# Side-chain requirements of a minibinder against a Shewanella HPt domain-containing protein

The target was an HPt domain-containing protein from Shewanella.

Target sequence: MKNSPQILNPKIMRDLIGNDPTLIAQFKQDFVNQARSSLRELATHYNNREFKGLKQGAHFLKTSAKAIGAEEVTDKLQQLEFAAIEQDMAQCKQLIIQLKNALQSLIEVINS

Starting minibinder sequence: MKKLVKEVLEQARKVVKNGDSVFFPIMAHALVRYFTGGNEESAKQVLEIADSPEERERFEKVFEIAKKVVAEN

Co-folded model of the target and the binder:
Amino acid sequence: MKNSPQILNPKIMRDLIGNDPTLIAQFKQDFVNQARSSLRELATHYNNREFKGLKQGAHFLKTSAKAIGAEEVTDKLQQLEFAAIEQDMAQCKQLIIQLKNALQSLIEVINS
Amino acid sequence: MKKLVKEVLEQARKVVKNGDSVFFPIMAHALVRYFTGGNEESAKQVLEIADSPEERERFEKVFEIAKKVVAEN
């Protein structure tokens, strides 16, 4: 049975760095800050049709997303990376929109 | 542990050019935790995050740095 990606899987960071709530909260905020900047850069690359930039930018953020347990964000970044490799402009556009929505959901969970 | 993590990161910068990725400090914490406390799953999970042979090679270099830093302290 295929499981839907979680907005935030708390097991991931707990397994990596232990149950340290202050450190975990710090990394969550650091990721949110990095992700906001990355989203702007991805949008710029899309607008300039820079598929190499889209691929590299999506991969850069995906590594961090995996580490904090942001599974929905990871899923969109993986798809965006593939769409950029295929130079599929329409899919890249839709995936950037979906990534923005996934990031907003993550931010709401982190701040709740 | 924070002092060991800082040393791992400083040495890693000499060997692996990294960006300002949030992952690298997380990886350093995980590896120091593994080598000081023996949680094999944390080390395995770090290496499983790599998506390419080149990325895995870079993470393995940081793994060896962390092992040496902990062993020397």
């Amino acid at each position: 049975m295929k499981n839907s990606p979680q907005i935030l899987n708390p097991k991931i960071m707990r397994d990596l760095i232990g149950n340290d709530p202050t450190l975990i909260a710090q990394f969550k905020q650091d990721f949110v800050n990095q992700a906001r900047s990355s989203l702007r850069e991805l949008a710029t690359h899309y607008n300039n049709r820079e598929f190499k930039g889209l691929k590299q930018g999506a991969h850069f953020l995906k590594t961090s997303a995996k580490a904090i347990g942001a599974e929905e964000v990871t899923d969109k970044l993986q798809q965006l990376e593939f769409a950029a490799i295929e130079q599929d402009m329409a899919q890249c556009k839709q995936l950037i929109i979906q990534l923005k929505n996934a990031l907003q959901s993550l931010i709401e969970v982190i701040n709740s | 542990m924070k002092k060991l993590v800082k040393e791992v990161l400083e040495q890693a910068r000499k060997v692996v050019k990294n960006g300002d990725s949030v992952f690298f400090p997380i990886m350093a914490h995980a590896l120091v935790r593994y080598f000081t406390g023996g949680n094999e799953e944390s080390a395995k999970q770090v290496l499983e995050i790599a998506d390419s042979p080149e990325e895995r090679e870079r993470f393995e270099k940081v793994f060896e740095i962390a092992k040496k830093v902990v062993a020397e302290n």

No binding measurements were used here; every structure and effect is a computed prediction.

## 1. Phe23Pro

Phe23Pro, in helix 2 of the binder, gave weaker predicted binding than the starting sequence, which served as the template until a design improved on it. Phe23 had rested against target Thr63 and Ala67, with a hydrogen bond from its backbone to target Ser64. Proline touched Thr63 and Ser64 but lost both the Ala67 contact and the bond. Its small ring and lack of an amide hydrogen plausibly account for these losses.

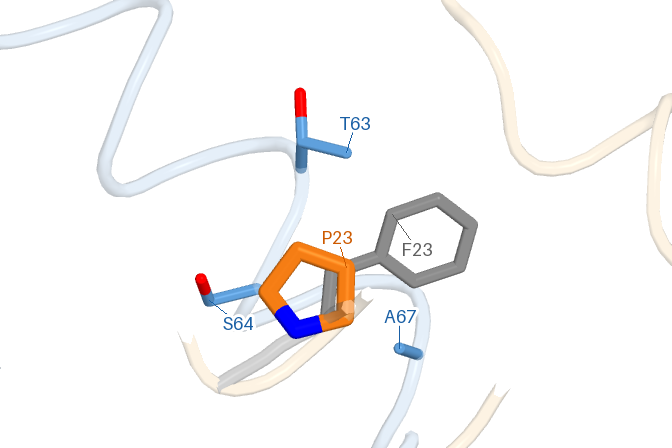
Phe23Pro is shown with the old side chain in gray, the new one in orange, and target Thr63, Ser64 and Ala67 in blue. These views use one predicted model apiece and draw its polar contacts as dashes; the description keeps to bonds found in a majority of the models.

## 2. Phe23His and Glu55Lys

Combining Phe23His with Glu55Lys greatly reduced predicted binding. In the template, Glu55 on binder helix 4 formed hydrogen bonds to target His59 and Thr63. The double mutant could not be placed reliably on the target, so its contacts were unknown. A more polar ring at position 23 or a positive charge near target Lys62 and Lys66 could each have contributed.

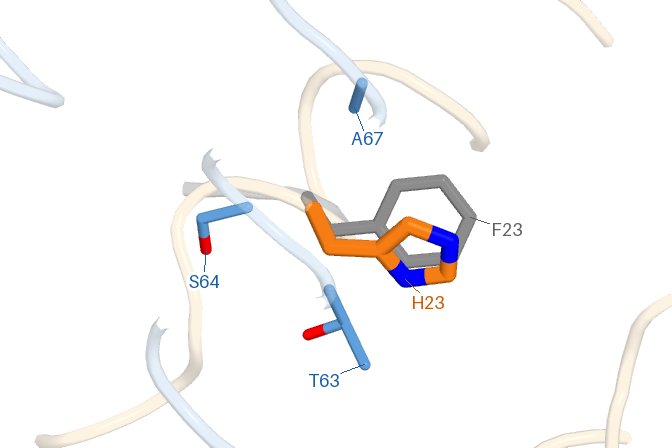
Phe23His is shown with target Thr63, Ser64 and Ala67.

## 3. Phe23Asn and Glu55Asn

Phe23Asn together with Glu55Asn was strongly disfavored by the calculation. Again no dependable binding arrangement emerged. This design removed the aromatic ring and the acidic group without adding a positive charge, so a severe loss did not require charge reversal, although the two mutations could not be judged separately.

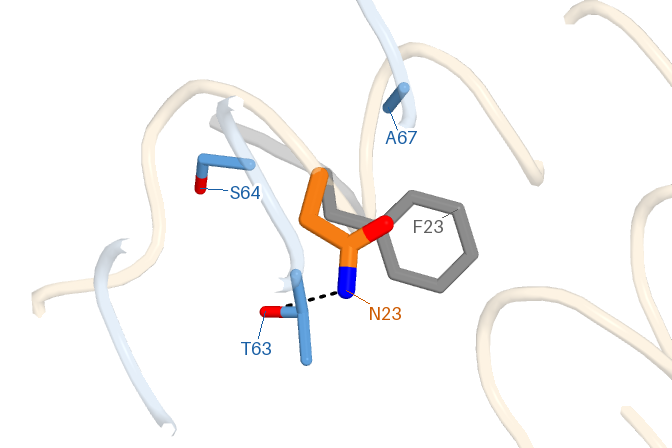
Phe23Asn appears beside target Thr63, Ser64 and Ala67.

## 4. Ala30Leu and Phe59Asp

With Ala30Leu and Phe59Asp, predicted binding was far weaker. Ala30, on binder helix 2, had lain against target Leu16, while Phe59, on helix 4, only grazed target Thr63. The new complex was too uncertain to interpret. Leucine may have crowded a tight contact, or aspartate may have disturbed the binder's own hydrophobic packing.

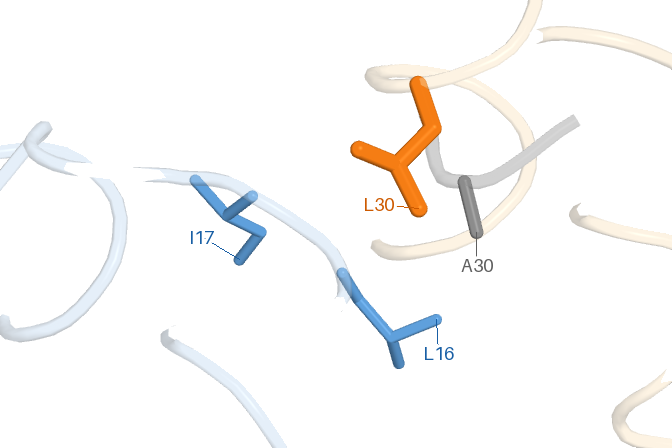
Ala30Leu is drawn with target Leu16 and Ile17.

## 5. Val22Lys

Val22Lys, in binder helix 2, was predicted to be harmful. Valine had contacted target Asp30 and Gln34, whereas lysine kept only Gln34, and the backbone of binder Asp20 lost its hydrogen bond to that glutamine. No salt bridge formed with Asp30 despite the complementary charge, suggesting that a compact fit mattered more here than electrostatics.

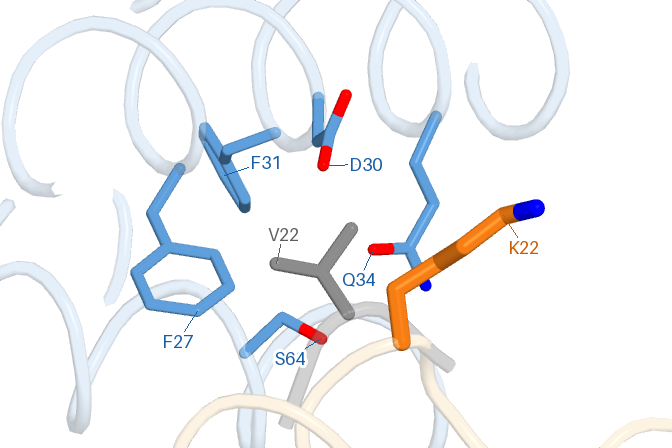
Val22Lys is shown among target Phe27, Asp30, Phe31, Gln34 and Ser64.

## 6. Phe59His

Phe59His left predicted binding essentially unchanged and was not carried forward. Like phenylalanine, histidine made only marginal contact with target Thr63; elsewhere, binder Tyr34 gained a hydrogen bond to the backbone of target Asp15. Binder position 59 appeared peripheral to the interface, although tolerance of another ring did not establish that the aspartate of design 4 was tolerable.

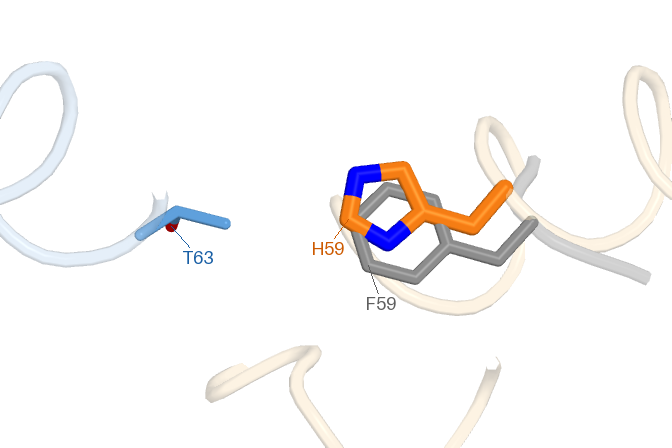
Phe59His appears next to target Thr63.

## 7. Phe23Ala and His29Leu

The calculation disfavored the helix 2 pair Phe23Ala and His29Leu. Alanine still touched target Thr63 but lost Ala67 and the backbone bond to Ser64. Leucine preserved the histidine's contacts with target Ile17 and Leu23 but not Phe27. Gains elsewhere, including a hydrogen bond from binder Ser52 to target His59, did not compensate. Both mutated positions gave up contacts, so neither could be blamed alone.

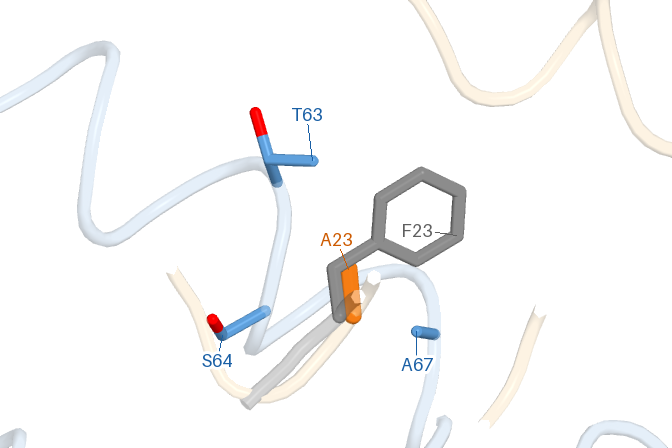
Phe23Ala is drawn with target Thr63, Ser64 and Ala67.

## 8. Arg33Met

Arg33Met, in binder helix 2, was predicted to be harmless but offered no advantage, and the template was kept. Arginine had packed against target Ile17 and hydrogen-bonded to the backbone of target Asp15. Methionine retained only the packing, while binder Asn18 gained contact with target Phe60. The hydrogen bond thus seemed dispensable, perhaps because methionine reproduced the useful nonpolar stem of arginine.

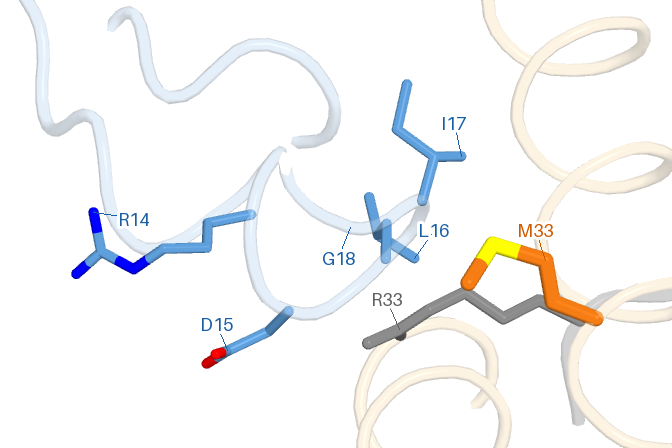
Arg33Met is shown along the target segment from Arg14 to Gly18.

## 9. Glu55His

Predicted binding was about the same with Glu55His, which was not adopted. Histidine kept the hydrogen bond to target His59 and replaced the one to Thr63 with packing. The binder also lost backbone bonds from Asp20 to target Gln34 and from Ile49 to target Lys66, along with its Asp51 salt bridge to target Lys62. A negative charge at position 55 was apparently not essential.

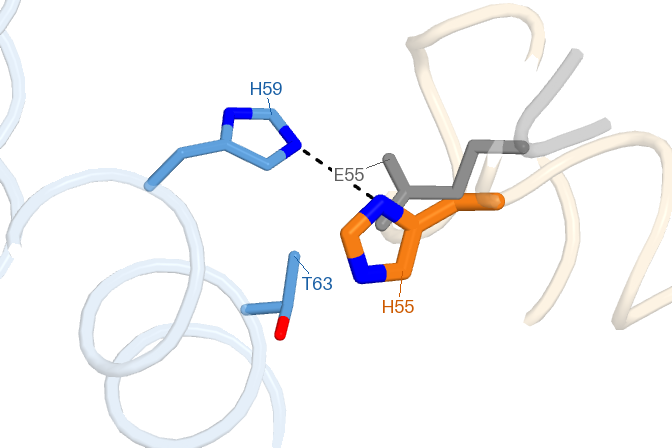
Glu55His appears with target His59 and Thr63.

## 10. Ile26Phe

Ile26Phe, in binder helix 2, was computed to be neutral, so isoleucine stayed. The ring maintained contact with target Phe27 and Ala67 and reached Met13, Leu16 and Ile17 as well. Binder Val22 and Tyr34 also gained contacts, but His29 lost its own with target Ile17. This hydrophobic patch seemed able to accommodate a larger residue without rewarding it.

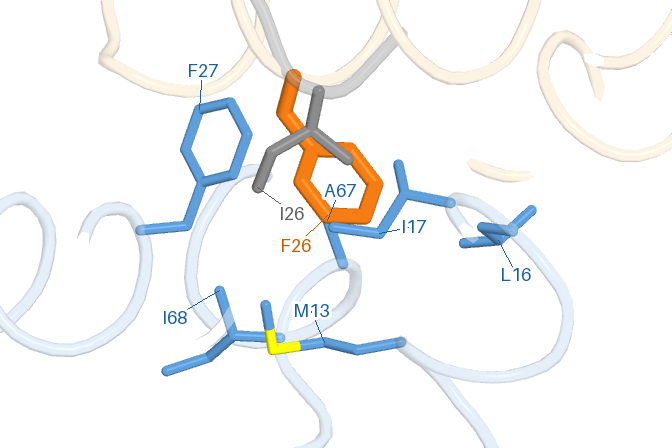
Ile26Phe is shown among target Met13, Leu16, Ile17, Phe27, Ala67 and Ile68.

## 11. Ala30Tyr

Ala30Tyr sharply reduced predicted binding. Tyrosine still touched target Leu16, but binder His29 parted from target Ile17, binder Ile49 parted from target Ala67, and binder Arg33 lost its bond to the target Asp15 backbone. The bulky ring probably held the surfaces apart where alanine had let them close. That reading also fits design 4, in which leucine occupied this position.

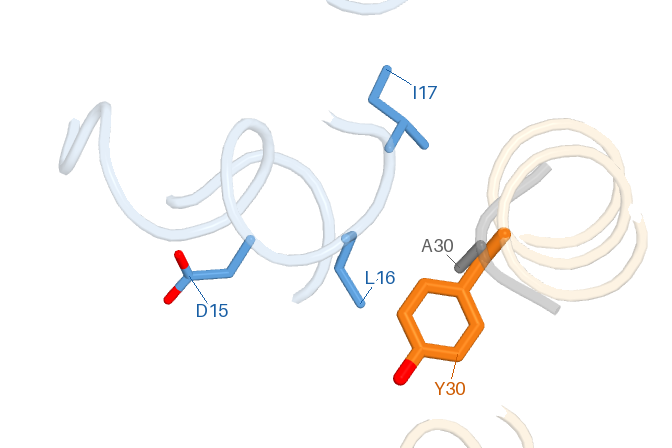
Ala30Tyr is drawn with target Asp15, Leu16 and Ile17.

## 12. Val46Gln

Val46Gln, in binder helix 3, made no appreciable difference to predicted binding and was set aside. Both side chains merely brushed target Leu16, which may explain why a polar replacement was tolerated. Binder Ile49 lost its interactions with target Lys66 and Ala67, while binder Tyr34 gained a hydrogen bond to the target Asp15 backbone.

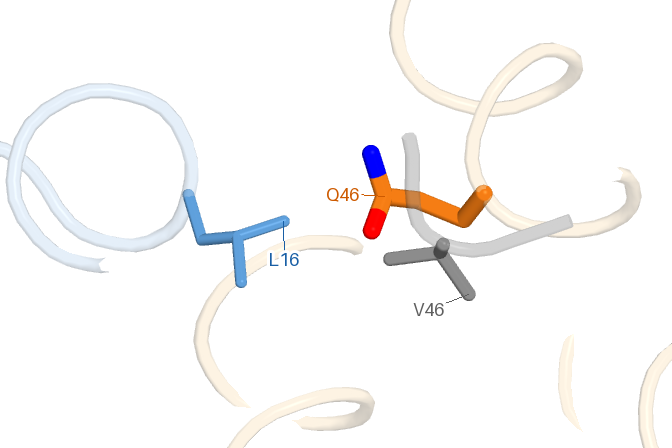
Val46Gln appears beside target Leu16.

## 13. Asp20Asn

Asp20Asn improved predicted binding, and this design became the template. The residue, in the loop before binder helix 2, kept its backbone hydrogen bond to target Gln34. The gains lay elsewhere: binder Asn18 met target Phe60, and the backbones of binder Ser42 and target Asp15 formed a hydrogen bond. Removing a negative charge may have eased long-range repulsion from target Asp30, but the residue's own contacts did not explain the result.

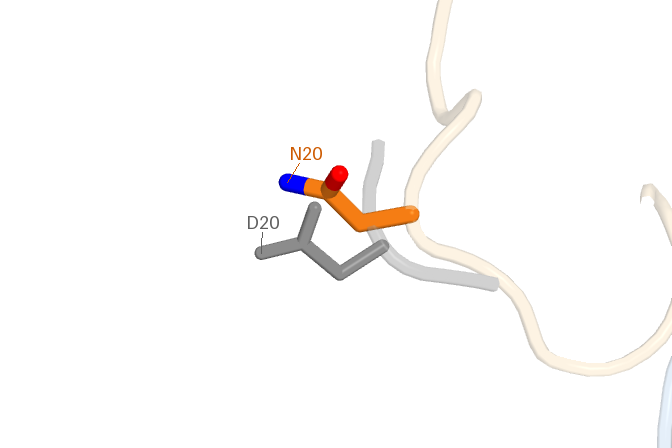
Asp20Asn is shown with no target residue near enough to be drawn.

## 14. Phe23Met

On the new template, Phe23Met weakened predicted binding. Methionine preserved the backbone bond to target Ser64 and the contact with Ala67, but no longer covered Thr63. The binder also lost the backbone bonds made by Asn20 and Ser42, and its Ile26 separated from target Leu16. Hydrophobicity alone seemed insufficient, with a flexible chain substituting poorly for the broad, flat ring.

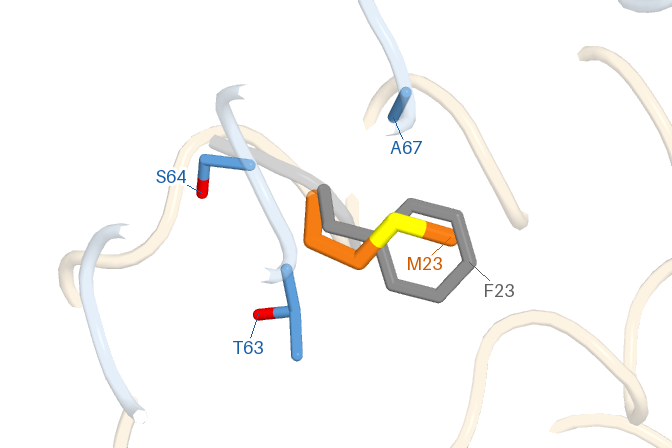
Phe23Met is shown against target Thr63, Ser64 and Ala67.

## 15. Phe23Asp

Phe23Asp was computed to be unfavorable. Aspartate touched target Thr63 and hydrogen-bonded to it, but gave up Ala67 and the backbone bond to Ser64. The neighboring binder residues Asn20, Ser21 and Val22 lost hydrogen bonds to target Gln34 or Ser64. New polar contacts apparently could not replace a ring that helped seat this whole segment.

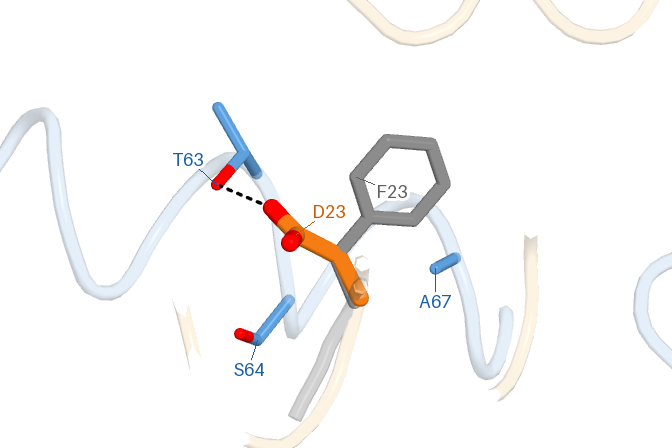
Phe23Asp appears with target Thr63, Ser64 and Ala67.

## 16. Ile26Trp

Predicted binding was reduced by Ile26Trp. Isoleucine had contacted target Leu16, Phe27 and Ala67 in this template; tryptophan left Leu16 and extended to Phe31, Ser64 and Ile68. In the binder, Phe23 lost its backbone bond to target Ser64, and Val22 and Pro25 lost packing against target Phe31 and Phe27, respectively. Since phenylalanine had been tolerated, the indole probably exceeded the available space and displaced its neighbors.

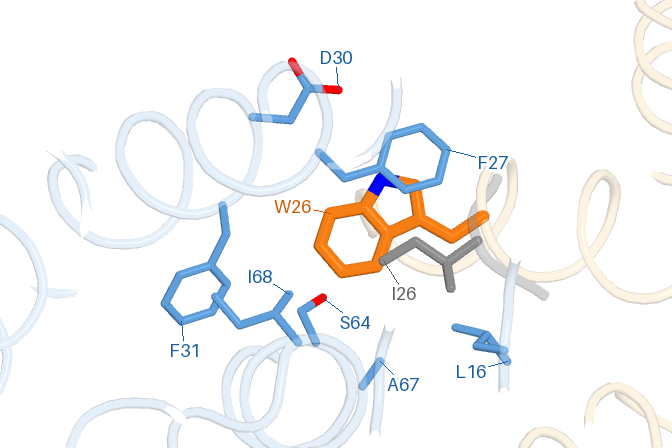
Ile26Trp is drawn among target Leu16, Phe27, Asp30, Phe31, Ser64, Ala67 and Ile68.

## 17. Glu55Asp

Glu55Asp was favored by the calculation and joined Asp20Asn in the template. The shorter acid kept the hydrogen bond to target His59 and released Thr63. Binder Val22 gained packing against target Phe27, and binder Gln45 bonded to target Asp15, while Asn20, Ser21 and Ser42 of the binder lost hydrogen bonds. The shorter reach may have let the binder settle differently, though these mixed changes offered no clear explanation.

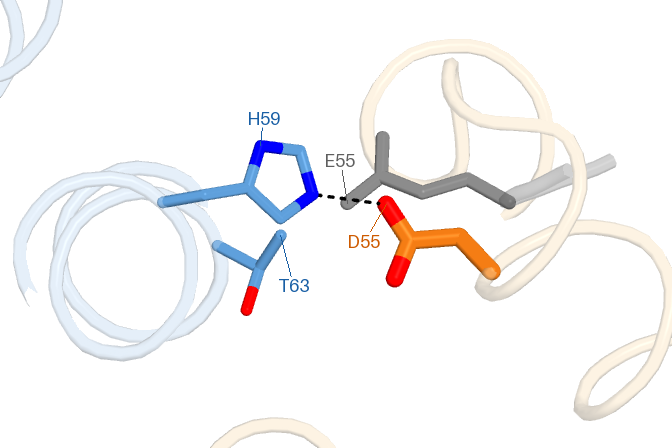
Glu55Asp is shown beside target His59 and Thr63.

## 18. Val22His

Val22His gave weaker predicted binding and was discarded. In this template, valine contacted target Phe27, Asp30, Phe31 and Gln34, with backbone bonds to Gln34 and Ser64. Histidine lost both aromatic contacts and the Ser64 bond, and gains at target Lys62 and Lys66 did not make up the difference. Together with Val22Lys, this suggested a site suited to a small, nonpolar side chain.

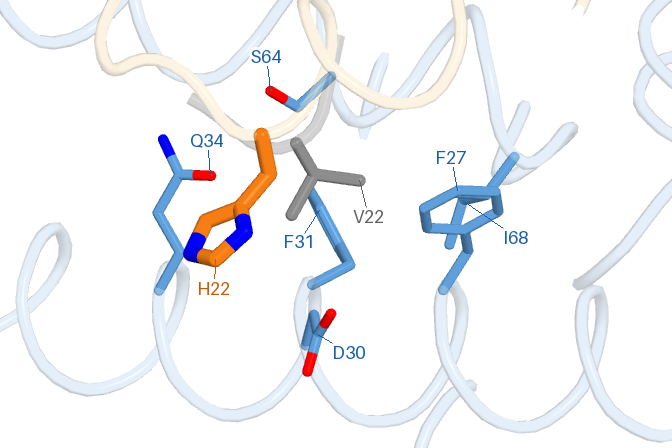
Val22His appears among target Phe27, Asp30, Phe31, Gln34, Ser64 and Ile68.

## 19. Ser42Ala and Asp51Glu

The combination of Ser42Ala and Asp51Glu was predicted to be helpful, and both were retained. Alanine, in binder helix 3, lay against target Leu16 as serine had. In the following loop, Asp51 had formed a salt bridge only with target Lys66, whereas glutamate engaged Lys62 too. Binder Asn20 also gained contact with target Gln34, and binder Arg33 bonded to the target Leu16 backbone. A longer acid and a less polar partner for leucine were both plausible benefits, but neither was tested alone.

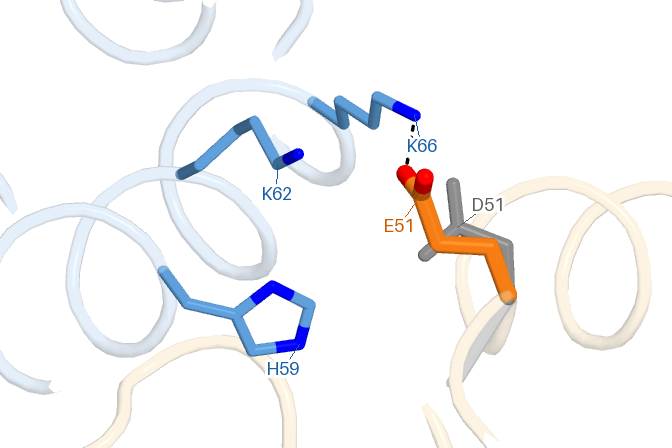
Asp51Glu is drawn with target His59, Lys62 and Lys66.

## The resulting design and the target's preferences

Design 19, carrying Asp20Asn, Ser42Ala, Asp51Glu and Glu55Asp, was the best overall. Its predicted binding was much stronger than that of the starting sequence, and its interface was modelled with confidence.

Final sequence: MKKLVKEVLEQARKVVKNGNSVFFPIMAHALVRYFTGGNEEAAKQVLEIAESPEDRERFEKVFEIAKKVVAEN

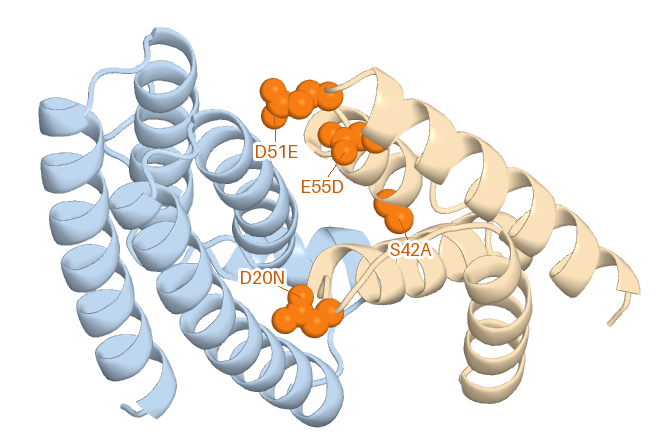
The whole final complex is shown with the target in pale blue, the binder in pale orange and the side chains that differ from the start as orange spheres.

The predictions favored a largely hydrophobic center carried by binder helix 2. Phenylalanine was preferred at position 23, covering target Thr63, Ser64 and Ala67 while its backbone bonded to Ser64. Compact valine suited position 22, beside target Phe27 and Phe31, and position 26 accepted isoleucine or phenylalanine. Small Ala30 fitted against target Leu16, His29 spanned target Ile17, Leu23 and Phe27, and position 33 could meet Ile17 with either arginine or methionine.

Around this center, the calculation favored conservative changes in the binder: neutral asparagine at position 20, aspartate at 55 facing target His59, and, as a pair, alanine at 42 against target Leu16 with glutamate at 51 bridging target Lys62 and Lys66. Peripheral positions 46 and 59 tolerated glutamine and histidine, respectively, without benefit. The predictions argued against replacing Phe23, placing larger polar residues at 22, enlarging 26 to tryptophan or adding bulk at 30, even where a mutation brought new contacts.